# Mutations in a minibinder against Phytophthora ramorum glutaredoxin

The target was glutaredoxin from Phytophthora ramorum.

Target sequence: EILKMIESHVQTYPVMLYMKGTPSAPQCGFSMQVVRILHAQGVSFDSVNVLDHPEIREGVKEFSQWPTIPQLYVKGEFVGGCDIITDMSKSGELAELLAE

Starting binder sequence: RRLLSLEEIKAFHRRLYLRRLRRSPSPRSRRRYIRLFLRIMRSLDRYFRRKRRNDDDDDDDDDD

Backbone model:
């Protein structure tokens, strides 16, 4: 079922981003901002374009109990959306998390 | 499918935070989880405050 698939994906890929659009063509400013931050960090990441997968778009909100897109996962753990990732980038906390 | 209340969502993240603390290998990772938990709480408060002002139902209500 969809929650088990999401669990498998976040456990498989070290940095996973659920976003609107793709990293090369983001379709929402919030998703674009997270992509820009991750690129500036120089980290490799995998992504899912939730606009192509309505079942994942809704399932990931239930999985994380987080109501918005984008959603970033690092080493299987939910981290946050655009506002949290932006704040963590400014503080240096995101670089610390990604280095571990 | 059902929208959880703000209090239920906060309870979920509080439980997640406590589990992360119990499994943390170091004081540094514990401090990071504390800061993340506080950011999560603030972000949820902002989201639900904004959602209460806007009762409109559209497909982009999950943009943030």
């Amino acid at each position: 079922e969809i929650l088990k698939m999401i669990e498998s994906h976040v456990q498989t890929y070290p940095v996973m981003l659920y976003m609107k659009g793709t990293p090369s063509a983001p379709q929402c400013g919030f998703s674009m901002q997270v992509v820009r931050i991750l690129h500036a960090q120089g980290v490799s990441f995998d992504s899912v374009n939730v606009l192509d997968h309505p079942e994942i778009r809704e399932g990931v909100k239930e999985f994380s109990q987080w109501p918005t897109i984008p959603q970033l996962y690092v080493k299987g753990e939910f981290v946050g959306g655009c506002d949290i990732i932006t704040d963590m980038s400014k503080s240096g906390e995101l670089a610390e998390l990604l280095a571990e | 499918r059902r929208l959880l209340s703000l209090e239920e969502i906060k309870a979920f993240h509080r439980r997640l935070y406590l589990r992360r603390l119990r499994r943390s290998p170091s004081p540094r990772s514990r401090r990071r989880y504390i800061r993340l938990f506080l950011r999560i709480m603030r972000s949820l408060d902002r989201y639900f405050r904004r959602k209460r002002r806007n009762d409109d139902d559209d497909d982009d209500d999950d943009d943030d």

All structures and binding changes described here were computed predictions, not measurements.

## 1. Arginine 1 to proline

Predicted binding by the arginine 1 to proline variant resembled that of the incumbent, the best design so far and at this point the starting binder. Arg1 had no stable contact, whereas Pro1 rested against target Glu62. That contact brought no net benefit, and the mutation was dropped.

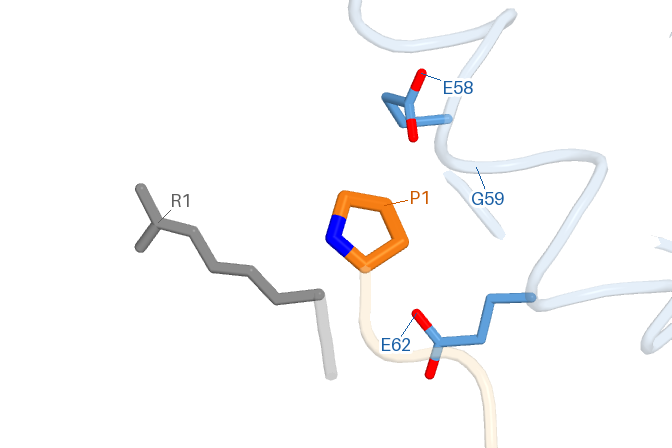
Arginine 1 to proline near target Glu58, Gly59 and Glu62, with the old side chain gray, the new one orange and target residues blue. Each close-up shows one of several predicted models, with close polar atoms joined by dashes; the discussion ignores those that don't recur across predictions.

## 2. Arginine 35 to lysine, aspartate 64 to methionine

Together, arginine 35 to lysine and aspartate 64 to methionine did not alter modelled binding. Lys35 still touched target Glu93, but without the salt bridge. Met64 lost a hydrogen bond to target Thr68 while keeping the backbone pairing with Ile69. Neither lost bond appeared essential, and the incumbent stayed.

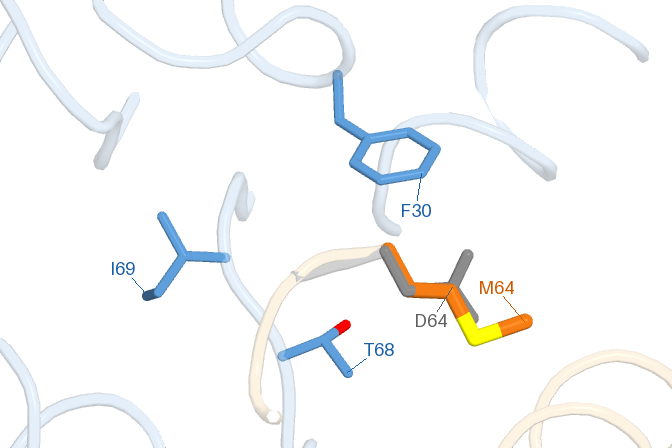
Aspartate 64 to methionine beside target Phe30, Thr68 and Ile69.

## 3. Histidine 13 to arginine

The histidine 13 to arginine mutant was expected to bind far less avidly than the incumbent and was rejected. His13 hydrogen-bonded to the backbone of target Ser64 and Gln65 and lay against Phe78. Arg13 lost the Gln65 bond, and neighbouring binder Phe12 left target Ser64. The compact imidazole ring probably fitted this backbone site better than a long, flexible side chain.

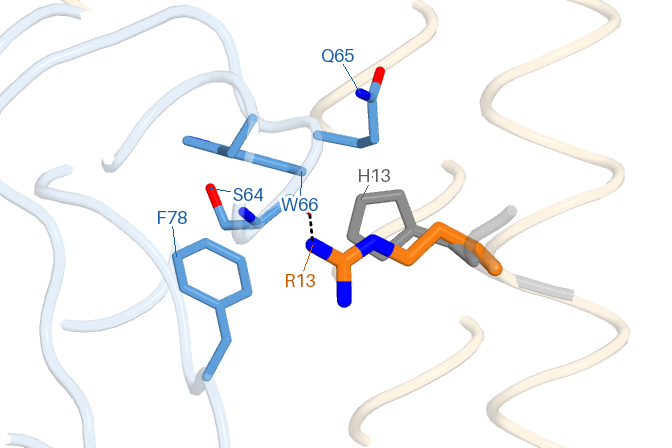
Histidine 13 to arginine among target Ser64, Gln65, Trp66 and Phe78.

## 4. Phenylalanine 12 to methionine, aspartate 63 to serine

Computed affinity after phenylalanine 12 to methionine and aspartate 63 to serine stood far below that of the incumbent. Met12 kept target Gln65 but lost Ser64. Uncharged Ser63 gave up the salt bridge to target Lys20, although binder Asp61 formed one. Either mutation could have been responsible, and both were discarded.

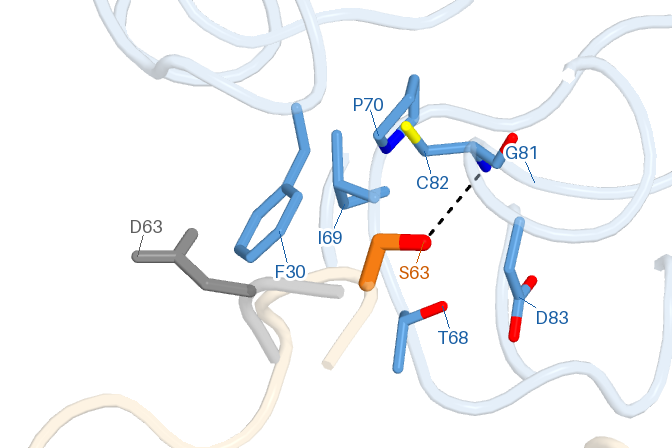
Aspartate 63 to serine near target Phe30, Thr68 and Ile69, with the old binder overlaid on the new pose.

## 5. Arginine 35 to serine, tyrosine 47 to glutamine

Combining arginine 35 to serine with tyrosine 47 to glutamine gave a large predicted loss of binding, and neither was kept. Ser35 replaced the salt bridge to target Glu93 with a hydrogen bond. Tyr47 had lain against target Pro67 and Thr68, which Gln47 only grazed, and the pose shifted. Since that salt bridge was dispensable in step 2, the missing aromatic ring was the likelier cause, though it was not tested alone.

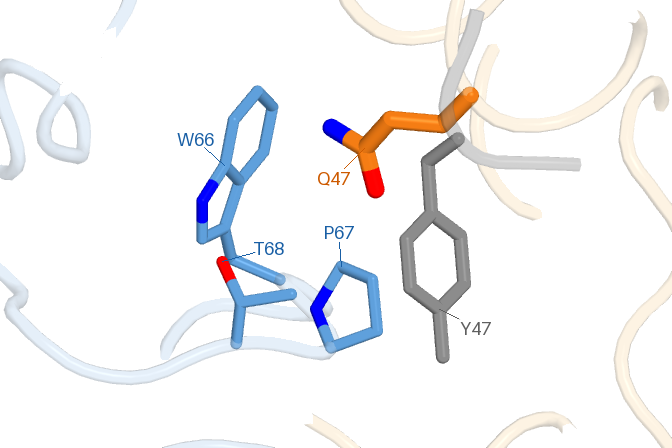
Tyrosine 47 to glutamine beside target Trp66, Pro67 and Thr68.

## 6. Isoleucine 40 to glutamine

Modelled binding by the isoleucine 40 to glutamine variant surpassed that of the incumbent, which it replaced. Ile40 contacted only target Trp66. Gln40 kept that contact, reached Ile84 and hydrogen-bonded to the backbone of Val79, while binder His13 also met Trp66. Glutamine probably suited this largely hydrophobic patch because its methylene groups could pack while its amide satisfied a backbone polar group.

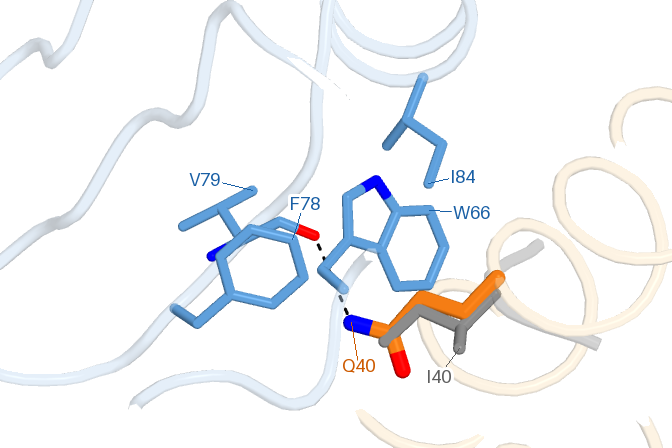
Isoleucine 40 to glutamine among target Trp66, Phe78, Val79 and Ile84.

## 7. Arginine 32 to valine, aspartate 64 to isoleucine

In this binder, arginine 32 to valine with aspartate 64 to isoleucine boosted predicted binding, and the double mutant became the incumbent. Val32 traded a salt bridge with target Glu100 for close contact with Glu93 and Glu96. Ile64 left target Thr68 and Ile69 and only brushed Phe30. Elsewhere, binder Arg23 paired with target Glu77, Arg28 met Glu96 and Phe12 regained Ser64. The gain may have come from this wider resettling and could not be assigned to either mutation.

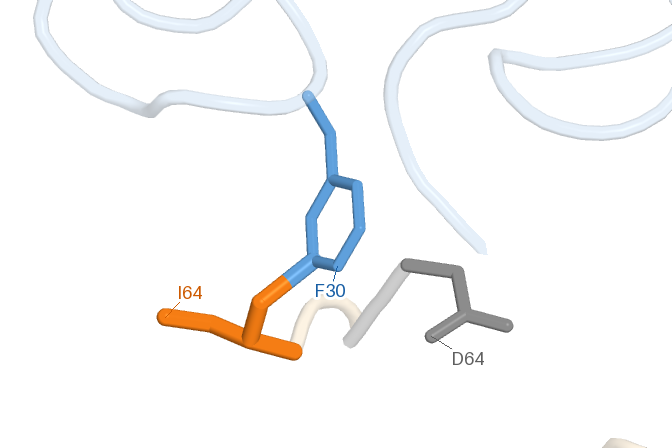
Aspartate 64 to isoleucine near target Phe30, with the old binder overlaid on the new pose.

## 8. Isoleucine 9 to methionine, isoleucine 64 to proline

The mutant carrying isoleucine 9 to methionine and isoleucine 64 to proline was expected to bind much as the incumbent did and was not adopted. Met9 settled against target Gln65 and Pro67, where Ile9 had only skimmed Gln65. Pro64, like Ile64, made marginal contact. The salt bridge to target Lys20 passed from binder Asp63 to Asp61, suggesting a mobile acidic tail.

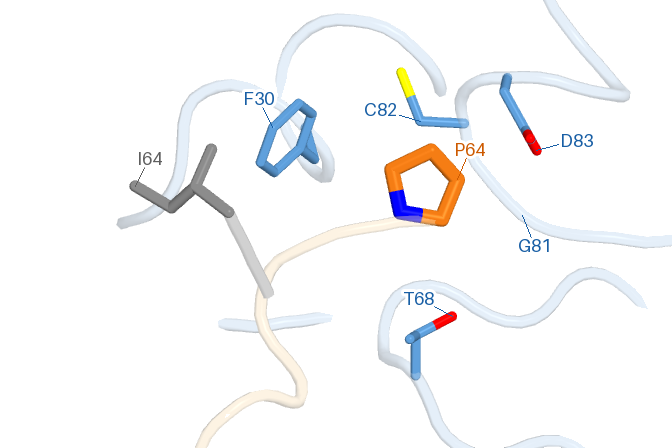
Isoleucine 64 to proline near target Phe30, Cys82 and Asp83, with the old binder overlaid on the new pose.

## 9. Arginine 1 to proline, aspartate 63 to alanine

Predicted affinity after arginine 1 to proline and aspartate 63 to alanine fell below that of the incumbent, which was retained. Position 1 had no stable contact before or after. Ala63 touched target Phe30 but lost Cys28 and the Lys20 salt bridge, which binder Asp61 took over. Binder Arg20 also lost its bridge to target Glu77. Because Pro1 had been neutral in step 1, removal of Asp63 was the more plausible cause.

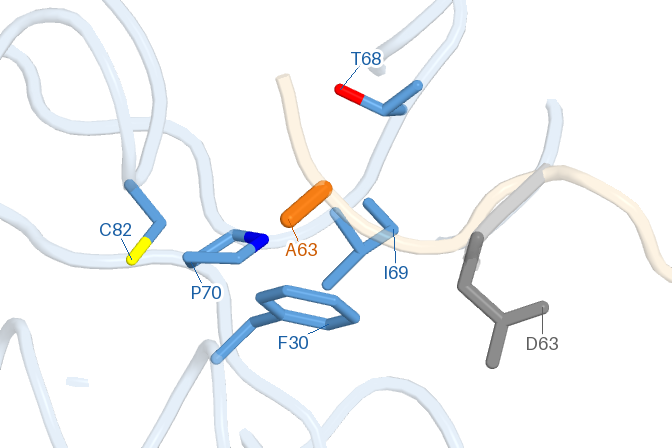
Aspartate 63 to alanine near target Phe30, Thr68 and Cys82, with the old binder overlaid on the new pose.

## 10. Arginine 2 to asparagine, glutamate 7 to proline

Introducing arginine 2 to asparagine and glutamate 7 to proline produced no appreciable change in computed binding. Neither original residue had a stable contact. Asn2 only grazed target Glu62 and Gln65, and Pro7 stayed clear of the target. These positions appeared peripheral, and the incumbent stood.

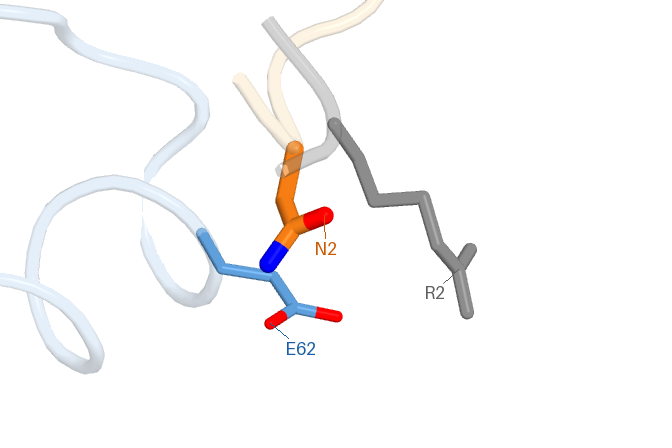
Arginine 2 to asparagine near target Glu62.

## 11. Phenylalanine 12 to tyrosine, aspartate 63 to alanine

Modelled binding by the variant with phenylalanine 12 to tyrosine and aspartate 63 to alanine trailed that of the incumbent, so both were dropped. Tyr12 gained a hydrogen bond to the backbone of target Phe63 but lost Ser64. Ala63 had no stable contact, and binder Asp61 again took over target Lys20. The shared Ala63 could account for the declines here and in step 9, leaving the effect of tyrosine unresolved.

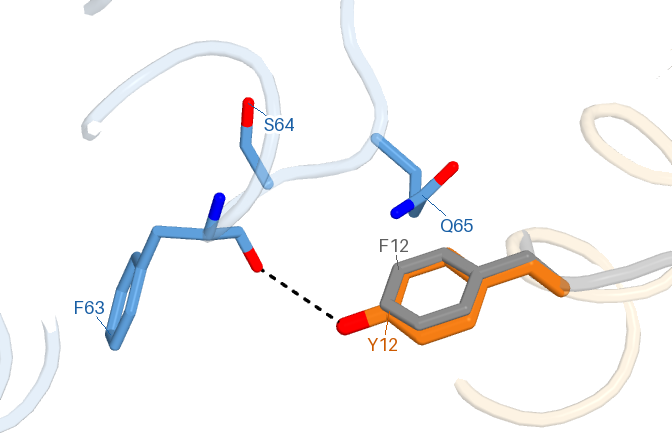
Phenylalanine 12 to tyrosine beside target Phe63, Ser64 and Gln65.

## 12. Leucine 36 to phenylalanine

In this binder, leucine 36 to phenylalanine sharply reduced predicted binding and was rejected. Leu36 sat against target Val79 and Met88, and Phe36 additionally reached Ile84 and Leu97. However, binder Val32 lost target Glu96, and binder Tyr33 lost its hydrogen bond to Glu100. The ring was probably too bulky for this hydrophobic site and displaced the adjoining turn of the binder's second helix.

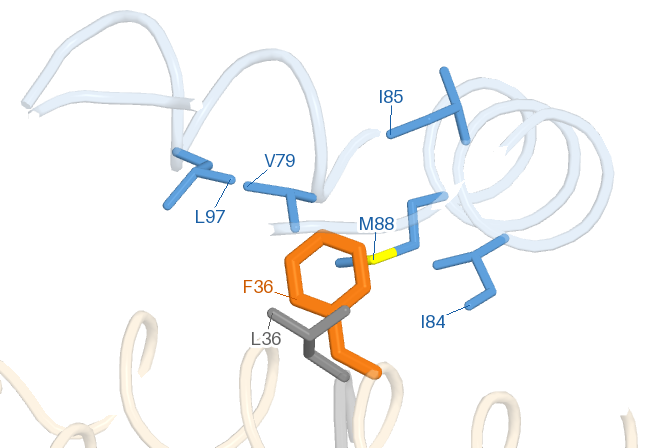
Leucine 36 to phenylalanine among target Val79, Ile84, Ile85, Met88 and Leu97.

## 13. Phenylalanine 48 to glutamate

The phenylalanine 48 to glutamate mutant was expected to bind less avidly than the incumbent and was discarded. Neither side chain had a stable contact with the target, so the contacts did not explain the decline. An effect on the binder's own fold was possible.

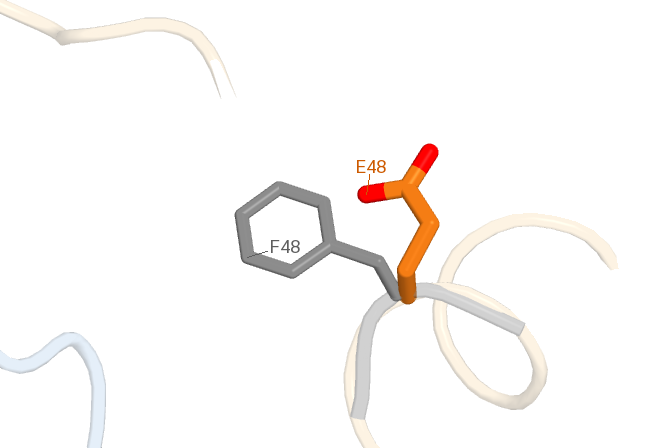
Phenylalanine 48 to glutamate, with no target residue close enough to be drawn.

## 14. Leucine 4 to methionine, aspartate 62 to glutamate

Computed affinity after leucine 4 to methionine and aspartate 62 to glutamate stood about level with that of the incumbent, which stayed. Met4 kept target Gln65 and added a hydrogen bond to it through the backbone. Glu62 lost the salt bridges to target Lys20, Arg57 and Lys61 and the backbone pairing with Ile69, but also escaped the like charge of Glu58. Either those bonds mattered little or gains near the binder's N-terminus offset them.

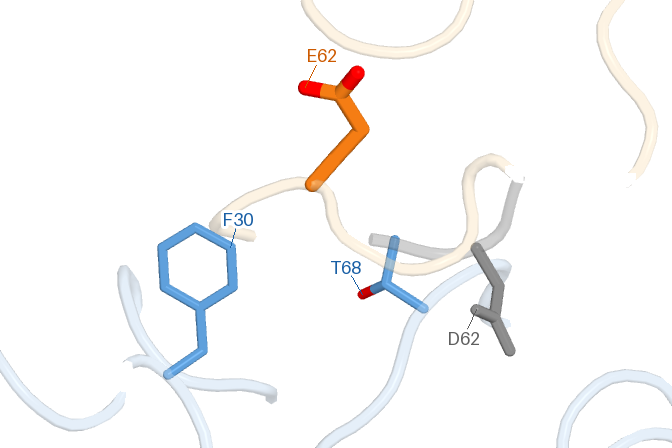
Aspartate 62 to glutamate near target Phe30 and Thr68, with the old binder overlaid on the new pose.

## 15. Arginine 23 to phenylalanine, arginine 35 to alanine

Taking on arginine 23 to phenylalanine and arginine 35 to alanine cost the binder predicted affinity, and neither was retained. Phe23 lost the salt bridge to target Glu77, and Ala35 lost the one to Glu93. Binder Tyr33 also left target Glu100. Removing positive charge opposite these acidic residues probably contributed, although the mutations were not separated.

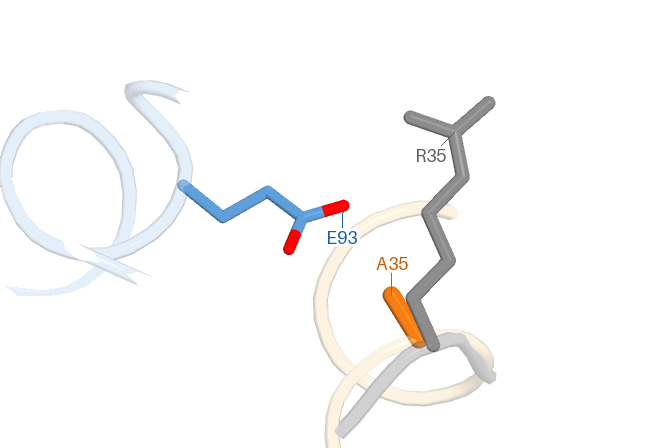
Arginine 35 to alanine beside target Glu93.

## 16. Isoleucine 9 to methionine

Modelled binding by the isoleucine 9 to methionine variant resembled that of the incumbent. As in step 8, the longer side chain lay against target Gln65 and Pro67. Tested alone, the added packing gave no net gain and was not carried forward.

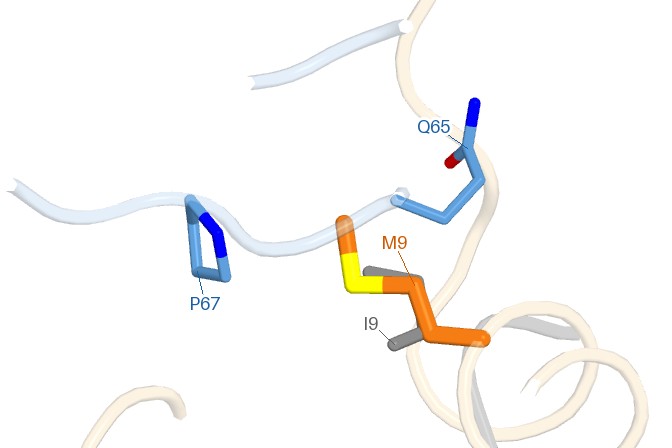
Isoleucine 9 to methionine beside target Gln65 and Pro67.

## 17. Phenylalanine 12 to methionine, aspartate 62 to threonine

Together, phenylalanine 12 to methionine and aspartate 62 to threonine reduced predicted binding, and the incumbent remained. Met12 again lost target Ser64, and binder His13 left Trp66. Thr62 gave up the salt bridges of Asp62, but so had Glu62 without a net penalty. This and step 4 cast suspicion on Met12, although the loss of negative charge in the tail could also have mattered.

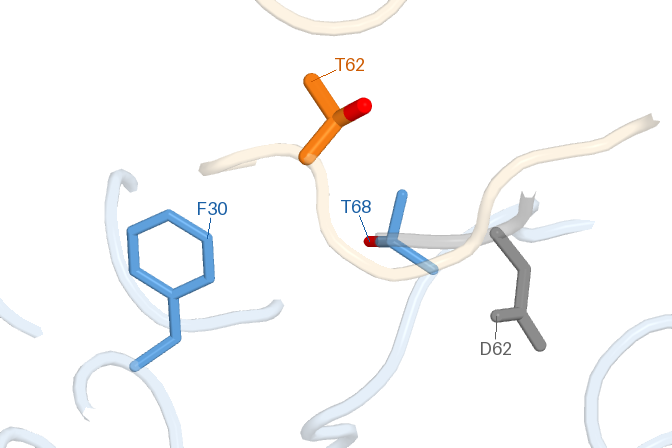
Aspartate 62 to threonine near target Phe30 and Thr68, with the old binder overlaid on the new pose.

## Final design and what the predictions favored

The best design came from step 7 and carried isoleucine 40 to glutamine, arginine 32 to valine and aspartate 64 to isoleucine. Its interface was modelled with confidence, and its predicted binding far exceeded that of the starting binder.

Final binder sequence: RRLLSLEEIKAFHRRLYLRRLRRSPSPRSRRVYIRLFLRQMRSLDRYFRRKRRNDDDDDDDDDI

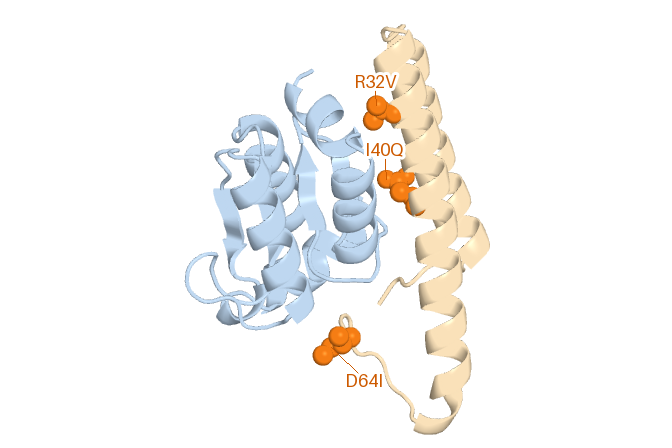
The final complex, with the target pale blue, the binder pale orange and side chains that differ from the start as orange spheres.

The predictions favored a close fit around target Trp66 and the Phe78–Val79 strand. Single mutations supported histidine at binder position 13 and glutamine at 40, both bonding to the target's backbone, and a moderately sized leucine at 36 against Val79 and Met88. Paired mutations suggested, less firmly, keeping aromatic Phe12 against target Ser64 and Gln65, and Tyr47 against Pro67 and Thr68.

Around this core, the favored design set binder Arg20, Arg23, Arg28, Arg35, Arg39 and Arg46 opposite the target's acidic residues, with a small valine at 32. Its acidic tail, apparently Asp63 in particular, faced target Lys20. Binder positions 1, 2, 7, 9 and 64 seemed tolerant.

The predictions disfavored arginine at 13, phenylalanine at 36 and glutamate at 48, and probably also the removal of Asp63 or of Arg23 and Arg35 together. Extra contacts alone did not reliably improve predicted binding, and at position 36 they came at the expense of neighbouring ones.